Engineer: The target is an ArsR family transcriptional regulator from Alphaproteobacteria, and its site combines helical surfaces with neighbouring loops. The binder is a nanobody.

Target sequence: MSFEDFLAADARLTILKELARQSDGRLNETLLTTVLDTFGYKRSREWVRTQLRKLEELGAVTLMQAGTVLIASITRAGMDHVERRSLLEGVAKPSPEA

Starting nanobody sequence: QVQLQESGGGLVQPGGSLRLSCAASGFTFGYGVMSWVRQAPGEGREWVSDINTWGTLTFYADSVKGRFTIARDNVKNTLYLLMDSLKSDDTAVYYCARRDLGSVNPYDGFAHWGQGTQVTVSS

Predicted starting complex, target first:
């Protein structure tokens, strides 16, 4: 596993966990970029979009275009990953705690 | 601001083991990739290991792979480095650090540093 793959896998789990914390399971990419910055991912909005599109490809989120920004909504498959019911390749595993 | 304090260093013989700890304080410990970095006398800093935010992915420098184990406990806000099969080349001050993830280079991009703990491997 490359260092870039390590970072991307961690960021993807972080995105899913943050979406799962929302009452409606949704955040726009601008808020997600700010959230990732809090975790130390001082990355471009385009890098964040790359992670969101990969999560959509995996079936973990749906994306909707609202003007110039994407809105991500977590799916059942994304929730299943966060809750360790069914794991997605390319996303870091959630912590093993109960 | 994250504040980091290392402990557990000491003098060991070649082939020995040590367990380093890094106590973190601040509201952001459970956020972000954490690392161990070391600096031998007269040398530059050398990245040793990373662990992801959630403690489920690890990454190691070739020089320590198979001998060192990084772990974290996000409840206790503590980072660990278990060092086995220590060699004289492992003599260094060991720092825990939080990564600045704007860099994709494993050899730089560290934002916050501890004060360090001395590890000395000699017969």
């Amino acid at each position: 596993m490359s260092f870039e793959d390590f970072l991307a896998a961690d960021a993807r789990l972080t995105i899913l966990k943050e979406l799962a914390r929302q009452s409606d399971g949704r955040l726009n990419e601008t808020l997600l970029t700010t959230v990732l910055d809090t975790f130390g991912y001082k990355r471009s909005r385009e890098w964040v979009r790359t992670q969101l599109r990969k999560l959509e490809e995996l079936g973990a989120v749906t994306l909707m275009q609202a003007g110039t920004v994407l809105i991500a909504s977590i799916t059942r498959a994304g929730m299943d990953h966060v809750e360790r019911r069914s794991l997605l390749e390319g996303v870091a595993k959630p912590s093993p705690e109960a | 601001q994250v504040q980091l304090q290392e402990s557990g260093g000491g003098l060991v013989q070649p082939g020995g083991s040590l367990r380093l700890s890094c106590a973190a304080s601040g509201f952001t410990f459970g956020y972000g990739v954490m690392s161990w970095v070391r600096q031998a006398p007269g040398e530059g800093r050398e990245w040793v290991s990373d662990i992801n935010t959630w403690g489920t992915l690890t990454f190691y420098a070739d020089s320590v792979k198979g001998r060192f184990t990084i772990a974290r406990d996000n409840v206790k806000n503590t980072l660990y480095l278990l060092m086995d099969s220590l060699k004289s080349d492992d003599t260094a001050v060991y720092y825990c650090a939080r990564r600045d993830l704007g860099s994709v280079n494993p050899y730089d991009g560290f934002a916050h540093w501890g004060q360090g703990t001395q590890v000395t491997v000699s017969s």

Analyst: The site takes in the target's N-terminal stretch through K17, the segment from T38 to R43, and a loop from A92 to S95. Numbering is sequential along each chain and follows no antibody scheme. Every structure and binding outcome here is computed, not measured. Each variant is compared with the reference, meaning the best design so far.

Engineer: What does N52G do in the binder's CDR2?

Analyst: N52 rests against the target's F6 and D10 and hydrogen-bonds to D10. With glycine, predicted affinity rises, and this variant becomes the reference. G52 only grazes those residues, and binder R98 loses its hydrogen bond to the backbone of target T38. Since contacts are lost, the likely explanation is that the space is tight, and fitting asparagine there costs more than its hydrogen bond returns.

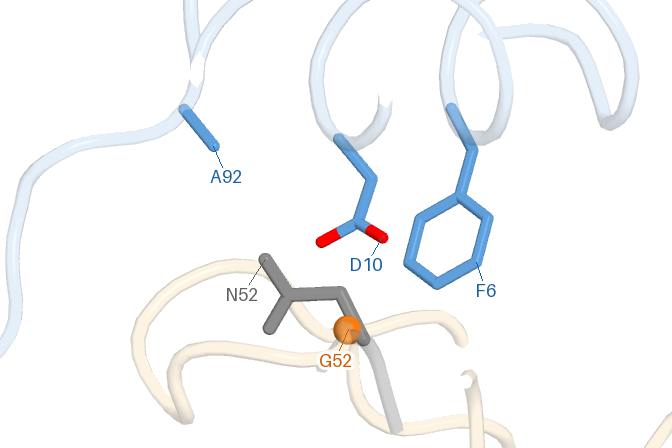
N52G, with the old side chain in gray, the new residue in orange, and target F6, D10 and A92 in blue. Only one of the repeated predictions is pictured each time, with dashes for its possible hydrogen bonds; a bond that most other predictions lack is treated as absent in the text.

Engineer: In CDR1, V33 touches the target's F6. What happens with V33W?

Analyst: Predicted affinity falls, so valine stays. The tryptophan reaches target F3, L7 and D10 but leaves F6, and binder D50 loses F6 too. Other packing is lost as well, though binder T53 and R98 gain hydrogen bonds. The large ring probably disturbs the fit around it.

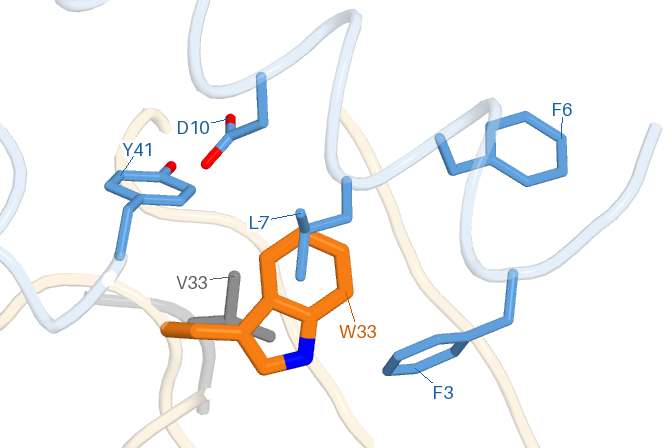
V33W among target F3, F6, L7, D10 and Y41.

Engineer: And W54L, back in CDR2?

Analyst: W54 lies against the target's L13, T14, K17 and F39, with a hydrogen bond to T14. Predicted affinity is far lower with leucine, and the reference stands. The variant has no reliably modelled binding position, so its contacts are unknown. Leucine presumably cannot span this helical surface as the broad indole does, and its side chain has no hydrogen-bond donor.

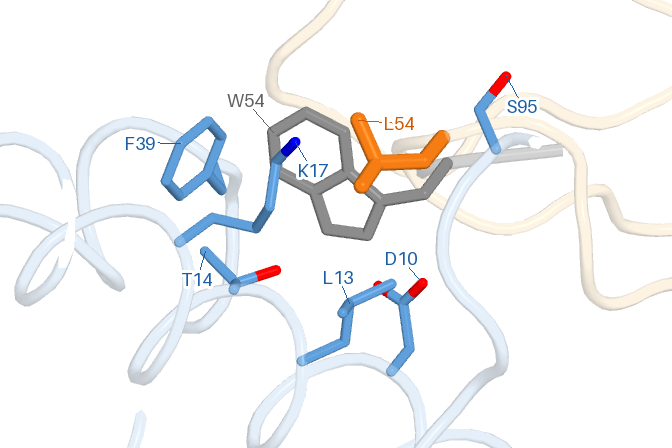
W54L with target residues including L13, T14, K17 and F39.

Engineer: How does L101H fare in CDR3?

Analyst: L101 contacts target L7, G40 and Y41, while its backbone hydrogen-bonds to R43 and to the backbone of G40. Predicted affinity is about the same, so the reference keeps leucine. Histidine preserves those contacts and adds a hydrogen bond to G40's backbone. That bond may simply repay the cost of taking a polar ring out of water.

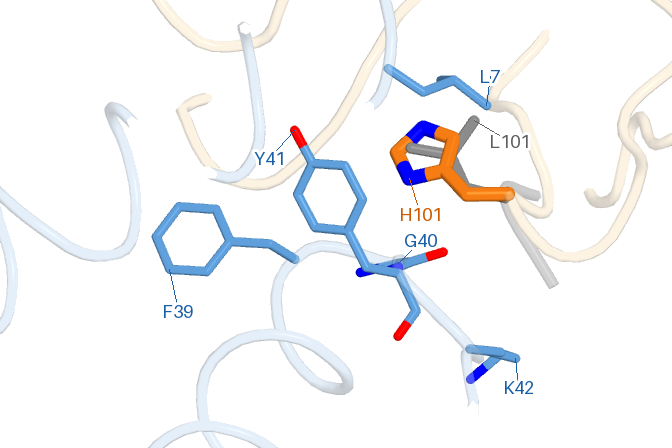
L101H beside target L7 and the stretch from F39 to K42.

Engineer: F59, in CDR2, meets the target's M1, S2, F3 and F6. What comes of F59L?

Analyst: Predicted affinity rises sharply, and F59L joins N52G in the reference. Leucine still meets M1, F3 and F6, but no longer S2. A smaller, more flexible hydrophobic side chain may settle better beside the target's aromatic rings, although the contacts alone don't explain so large a gain.

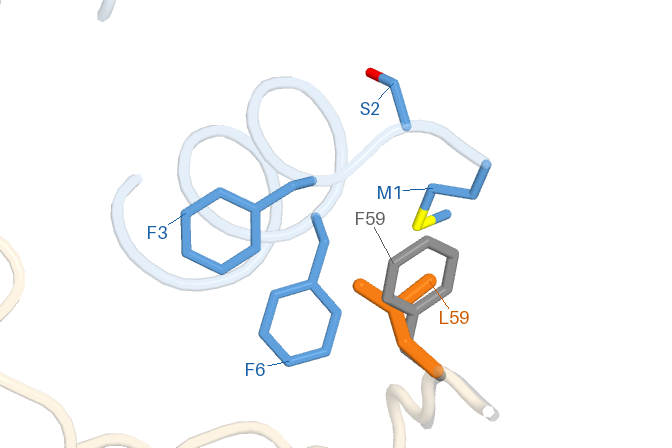
F59L next to target M1, S2, F3 and F6.

Engineer: What about T56I in the same loop?

Analyst: T56 leans on the target's K93 and hydrogen-bonds to its backbone. The variant's predicted affinity is much lower, so threonine is retained. Isoleucine touches target K93 and S95, but the hydrogen bond is gone. This loop's backbone apparently needs a polar partner more than it needs extra hydrocarbon.

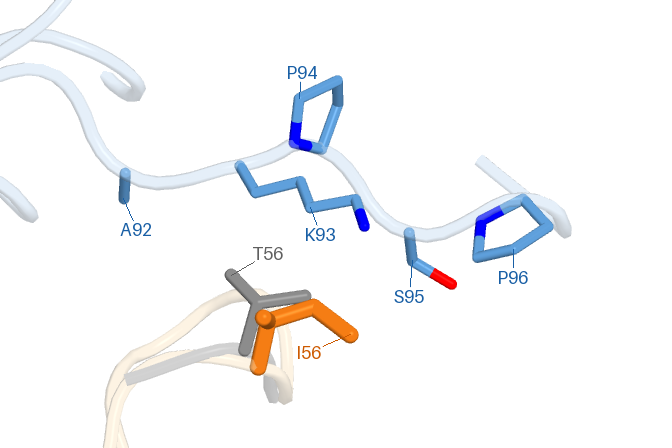
T56I alongside the target segment from A92 to P96.

Engineer: Binder T53 is another CDR2 threonine. How does T53G compare?

Analyst: T53 hydrogen-bonds to target D10 through both backbone and side chain, and touches F39. Predicted affinity is lower with glycine, and the substitution is dropped. Only the backbone bond to D10 survives. Binder W54 also loses target F39, and binder L57 loses M1, suggesting that threonine both grips D10 and helps position its neighbours.

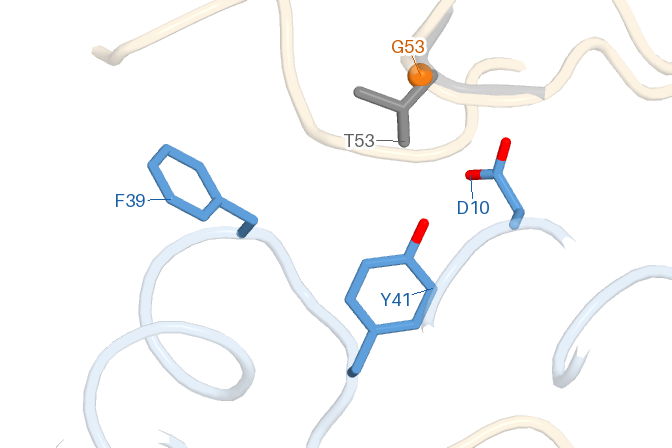
T53G near target D10, F39 and Y41.

Engineer: With F59L now in the reference, V33 still contacts target F6. What does V33W do here?

Analyst: Predicted affinity falls steeply, and valine again stays. This time tryptophan touches target F3, F6, L7 and D10 and hydrogen-bonds to D10. However, binder D50 loses F6, while binder L57 and L59 lose M1. In both backgrounds, the bulky residue seems to gain its contacts at its neighbours' expense.

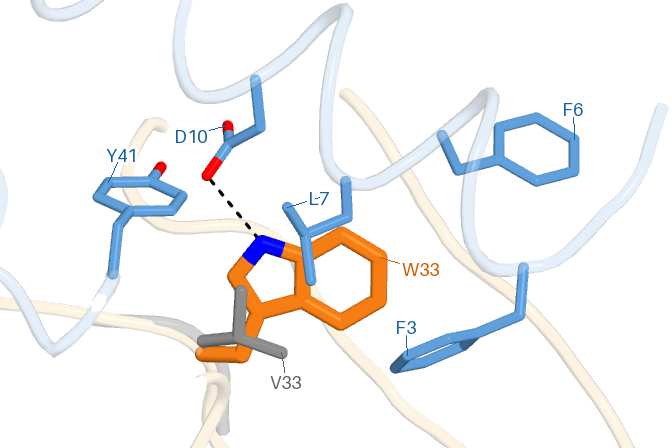
V33W in the F59L background, with target F3, F6, L7, D10 and Y41.

Engineer: The binder's G52 only brushes target F6 and D10. What is the effect of G52H?

Analyst: Predicted affinity is far lower, so glycine remains. The modelled placement is too uncertain to show new contacts. A ring probably has no room here, which agrees with glycine outperforming asparagine.

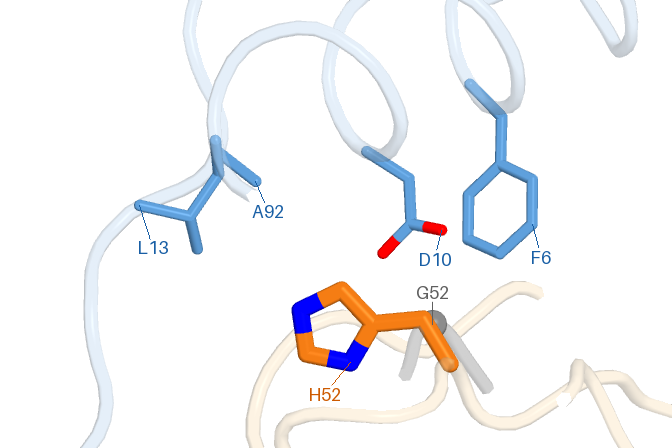
G52H with target F6, D10, L13 and A92.

Engineer: In CDR1, Y31 sits against the target's T38 and F39. Where does Y31L land?

Analyst: Its predicted affinity is higher, and Y31L is carried forward. Leucine makes only glancing contact with F39, so new packing doesn't account for the gain. Perhaps the smaller side chain lets CDR1 sit more comfortably at the end of this target helix.

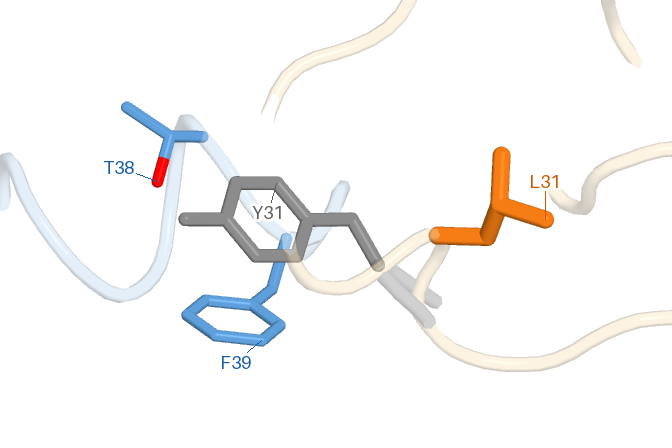
Y31L beside target T38 and F39.

Engineer: What happens with R98N in CDR3?

Analyst: In the current reference, R98 hydrogen-bonds to the backbone of target T38. Predicted affinity is essentially unchanged, and arginine stays. Asparagine makes no consistent contact with the target, which suggests that the original bond contributes little overall.

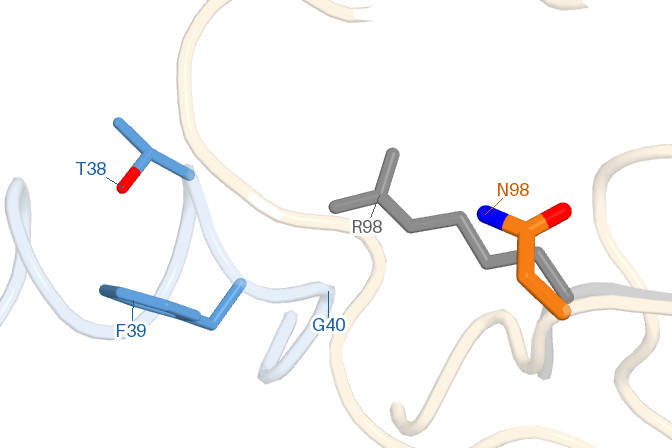
R98N near target T38, F39 and G40.

Engineer: Binder L101 still touches target L7, G40 and Y41, with its backbone bonded to G40 and R43. What about L101I?

Analyst: Predicted affinity holds roughly level, and the reference is unchanged. Isoleucine reproduces the packing and the backbone bonds. Taken with histidine, this suggests that the arrangement tolerates different side-chain shapes.

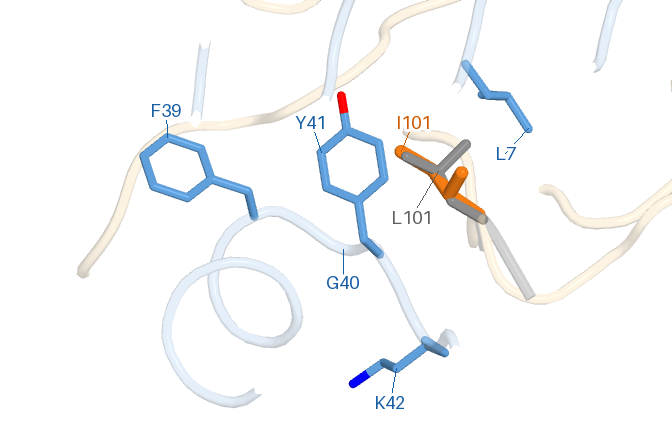
L101I with target L7, F39, G40, Y41 and K42.

Engineer: And L101K, starting from those same leucine contacts?

Analyst: Predicted affinity rises, making this variant the reference. Lysine gives up leucine's packing and backbone bonds and only skims target G40 and K42. Elsewhere, binder T53 gains a hydrogen bond to target Y41, binder R98 bonds to the backbone of F39, and binder S103 meets F3. The benefit may come from this rearrangement, which neither histidine nor isoleucine produces.

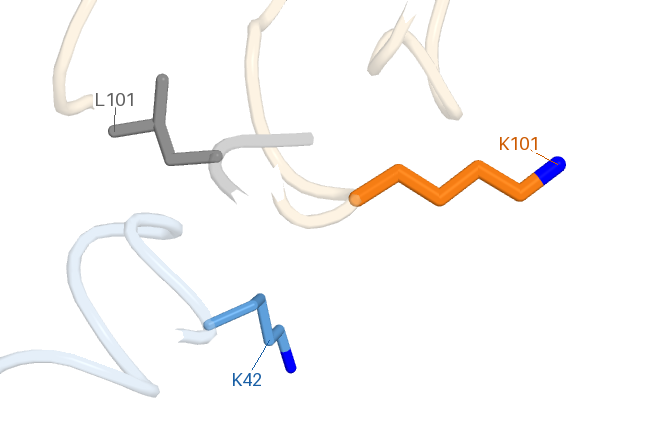
L101K near target K42, with the previous binder superimposed on the new pose.

Engineer: Binder T53 now hydrogen-bonds to target D10 and Y41 and touches F39. What does T53R do?

Analyst: There is a large fall in predicted affinity, so threonine is kept. Arginine retains the backbone bond to D10 and contact with F39, but loses the side-chain bonds. Binder W54 and R98 also lose their interactions with F39. As with glycine, the missing hydroxyl is a likely cause, and a long, positive side chain seems a poor replacement even beside an aspartate.

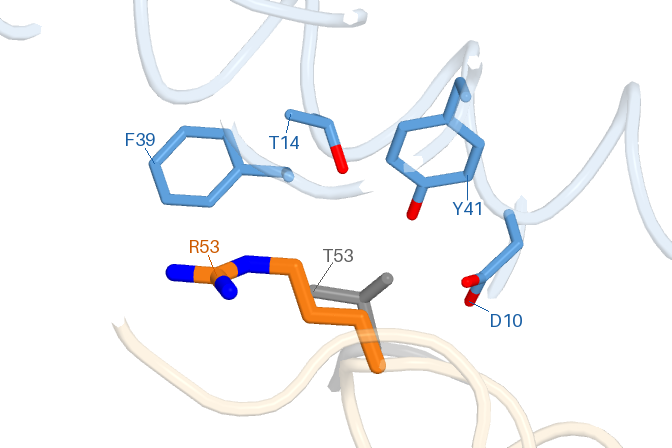
T53R among target D10, T14, F39 and Y41.

Engineer: How does G52E fare, given the glycine's light contact with target F6 and D10?

Analyst: Predicted affinity is much lower, and the reference keeps glycine. Glutamate presses against F6 and D10, bringing like charges together. Binder K101 gains a salt bridge to D10, but binder F29 loses target T38 and F39, and T53 loses its bond to Y41. Repulsion probably adds to the crowding inferred for asparagine and histidine.

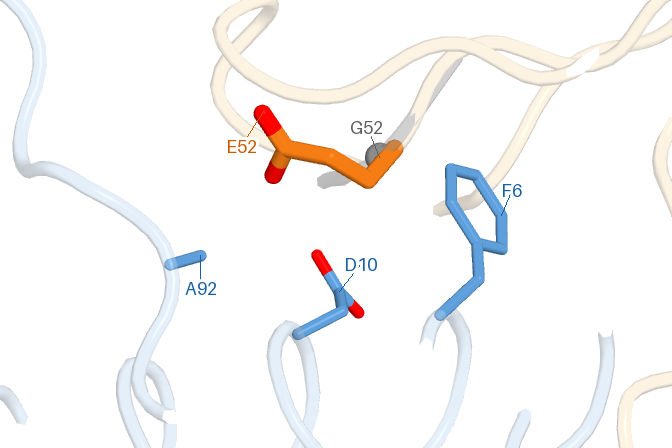
G52E with target F6, D10 and A92.

Engineer: In CDR2, L57 contacts the target's M1, F6, A9, D10 and A92. What follows from L57P?

Analyst: Predicted affinity falls a long way, so leucine stays. Proline keeps M1, F6 and A92 but misses A9 and D10. Binder F29, T53 and T56 also lose interactions. Its shorter reach and constrained backbone probably both harm the loop's fit.

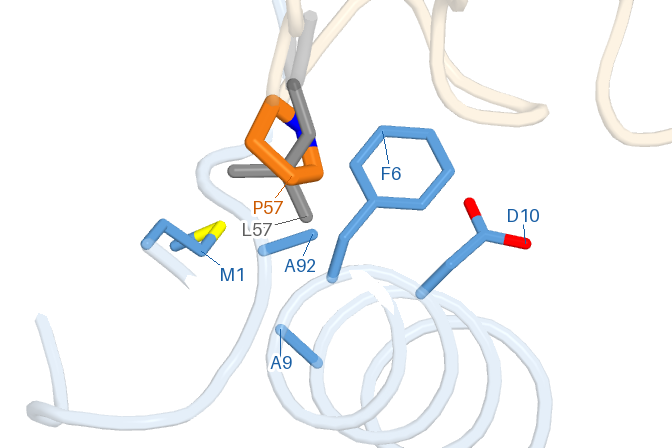
L57P among target M1, F6, A9, D10 and A92.

Engineer: Which design is best overall?

Analyst: The one combining Y31L, N52G, F59L and L101K. Its predicted affinity is far higher than the starting nanobody's, and its interface is modelled with confidence.

Its sequence is: QVQLQESGGGLVQPGGSLRLSCAASGFTFGLGVMSWVRQAPGEGREWVSDIGTWGTLTLYADSVKGRFTIARDNVKNTLYLLMDSLKSDDTAVYYCARRDKGSVNPYDGFAHWGQGTQVTVSS

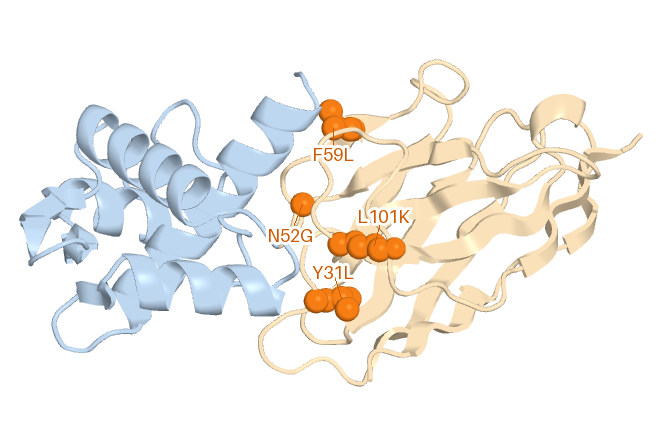
The whole final complex, with the target in pale blue, the binder in pale orange, and side chains that differ from the start as orange spheres.

Engineer: So what does this target want from a binder?

Analyst: The predictions favor an interface carried mainly by CDR2. Binder W54 supplies a broad aromatic surface for target L13, T14, K17 and F39. Binder T53 and T56 offer short hydroxyl-bearing side chains, the first to target D10 and Y41 and the second to the backbone of K93. Around the target's F3 and F6, moderate hydrophobic size is favored: leucine at binder positions 57 and 59, and valine at 33. Glycine does best among the residues tried at 52.

Elsewhere on the binder, the predictions prefer leucine to tyrosine at 31 and favor lysine at 101, though neither makes much direct contact, while 98 tolerates asparagine. They argue against bulk at 33 or 52, negative charge beside target D10, proline at 57, and giving up the tryptophan at 54 or the hydroxyls at 53 and 56.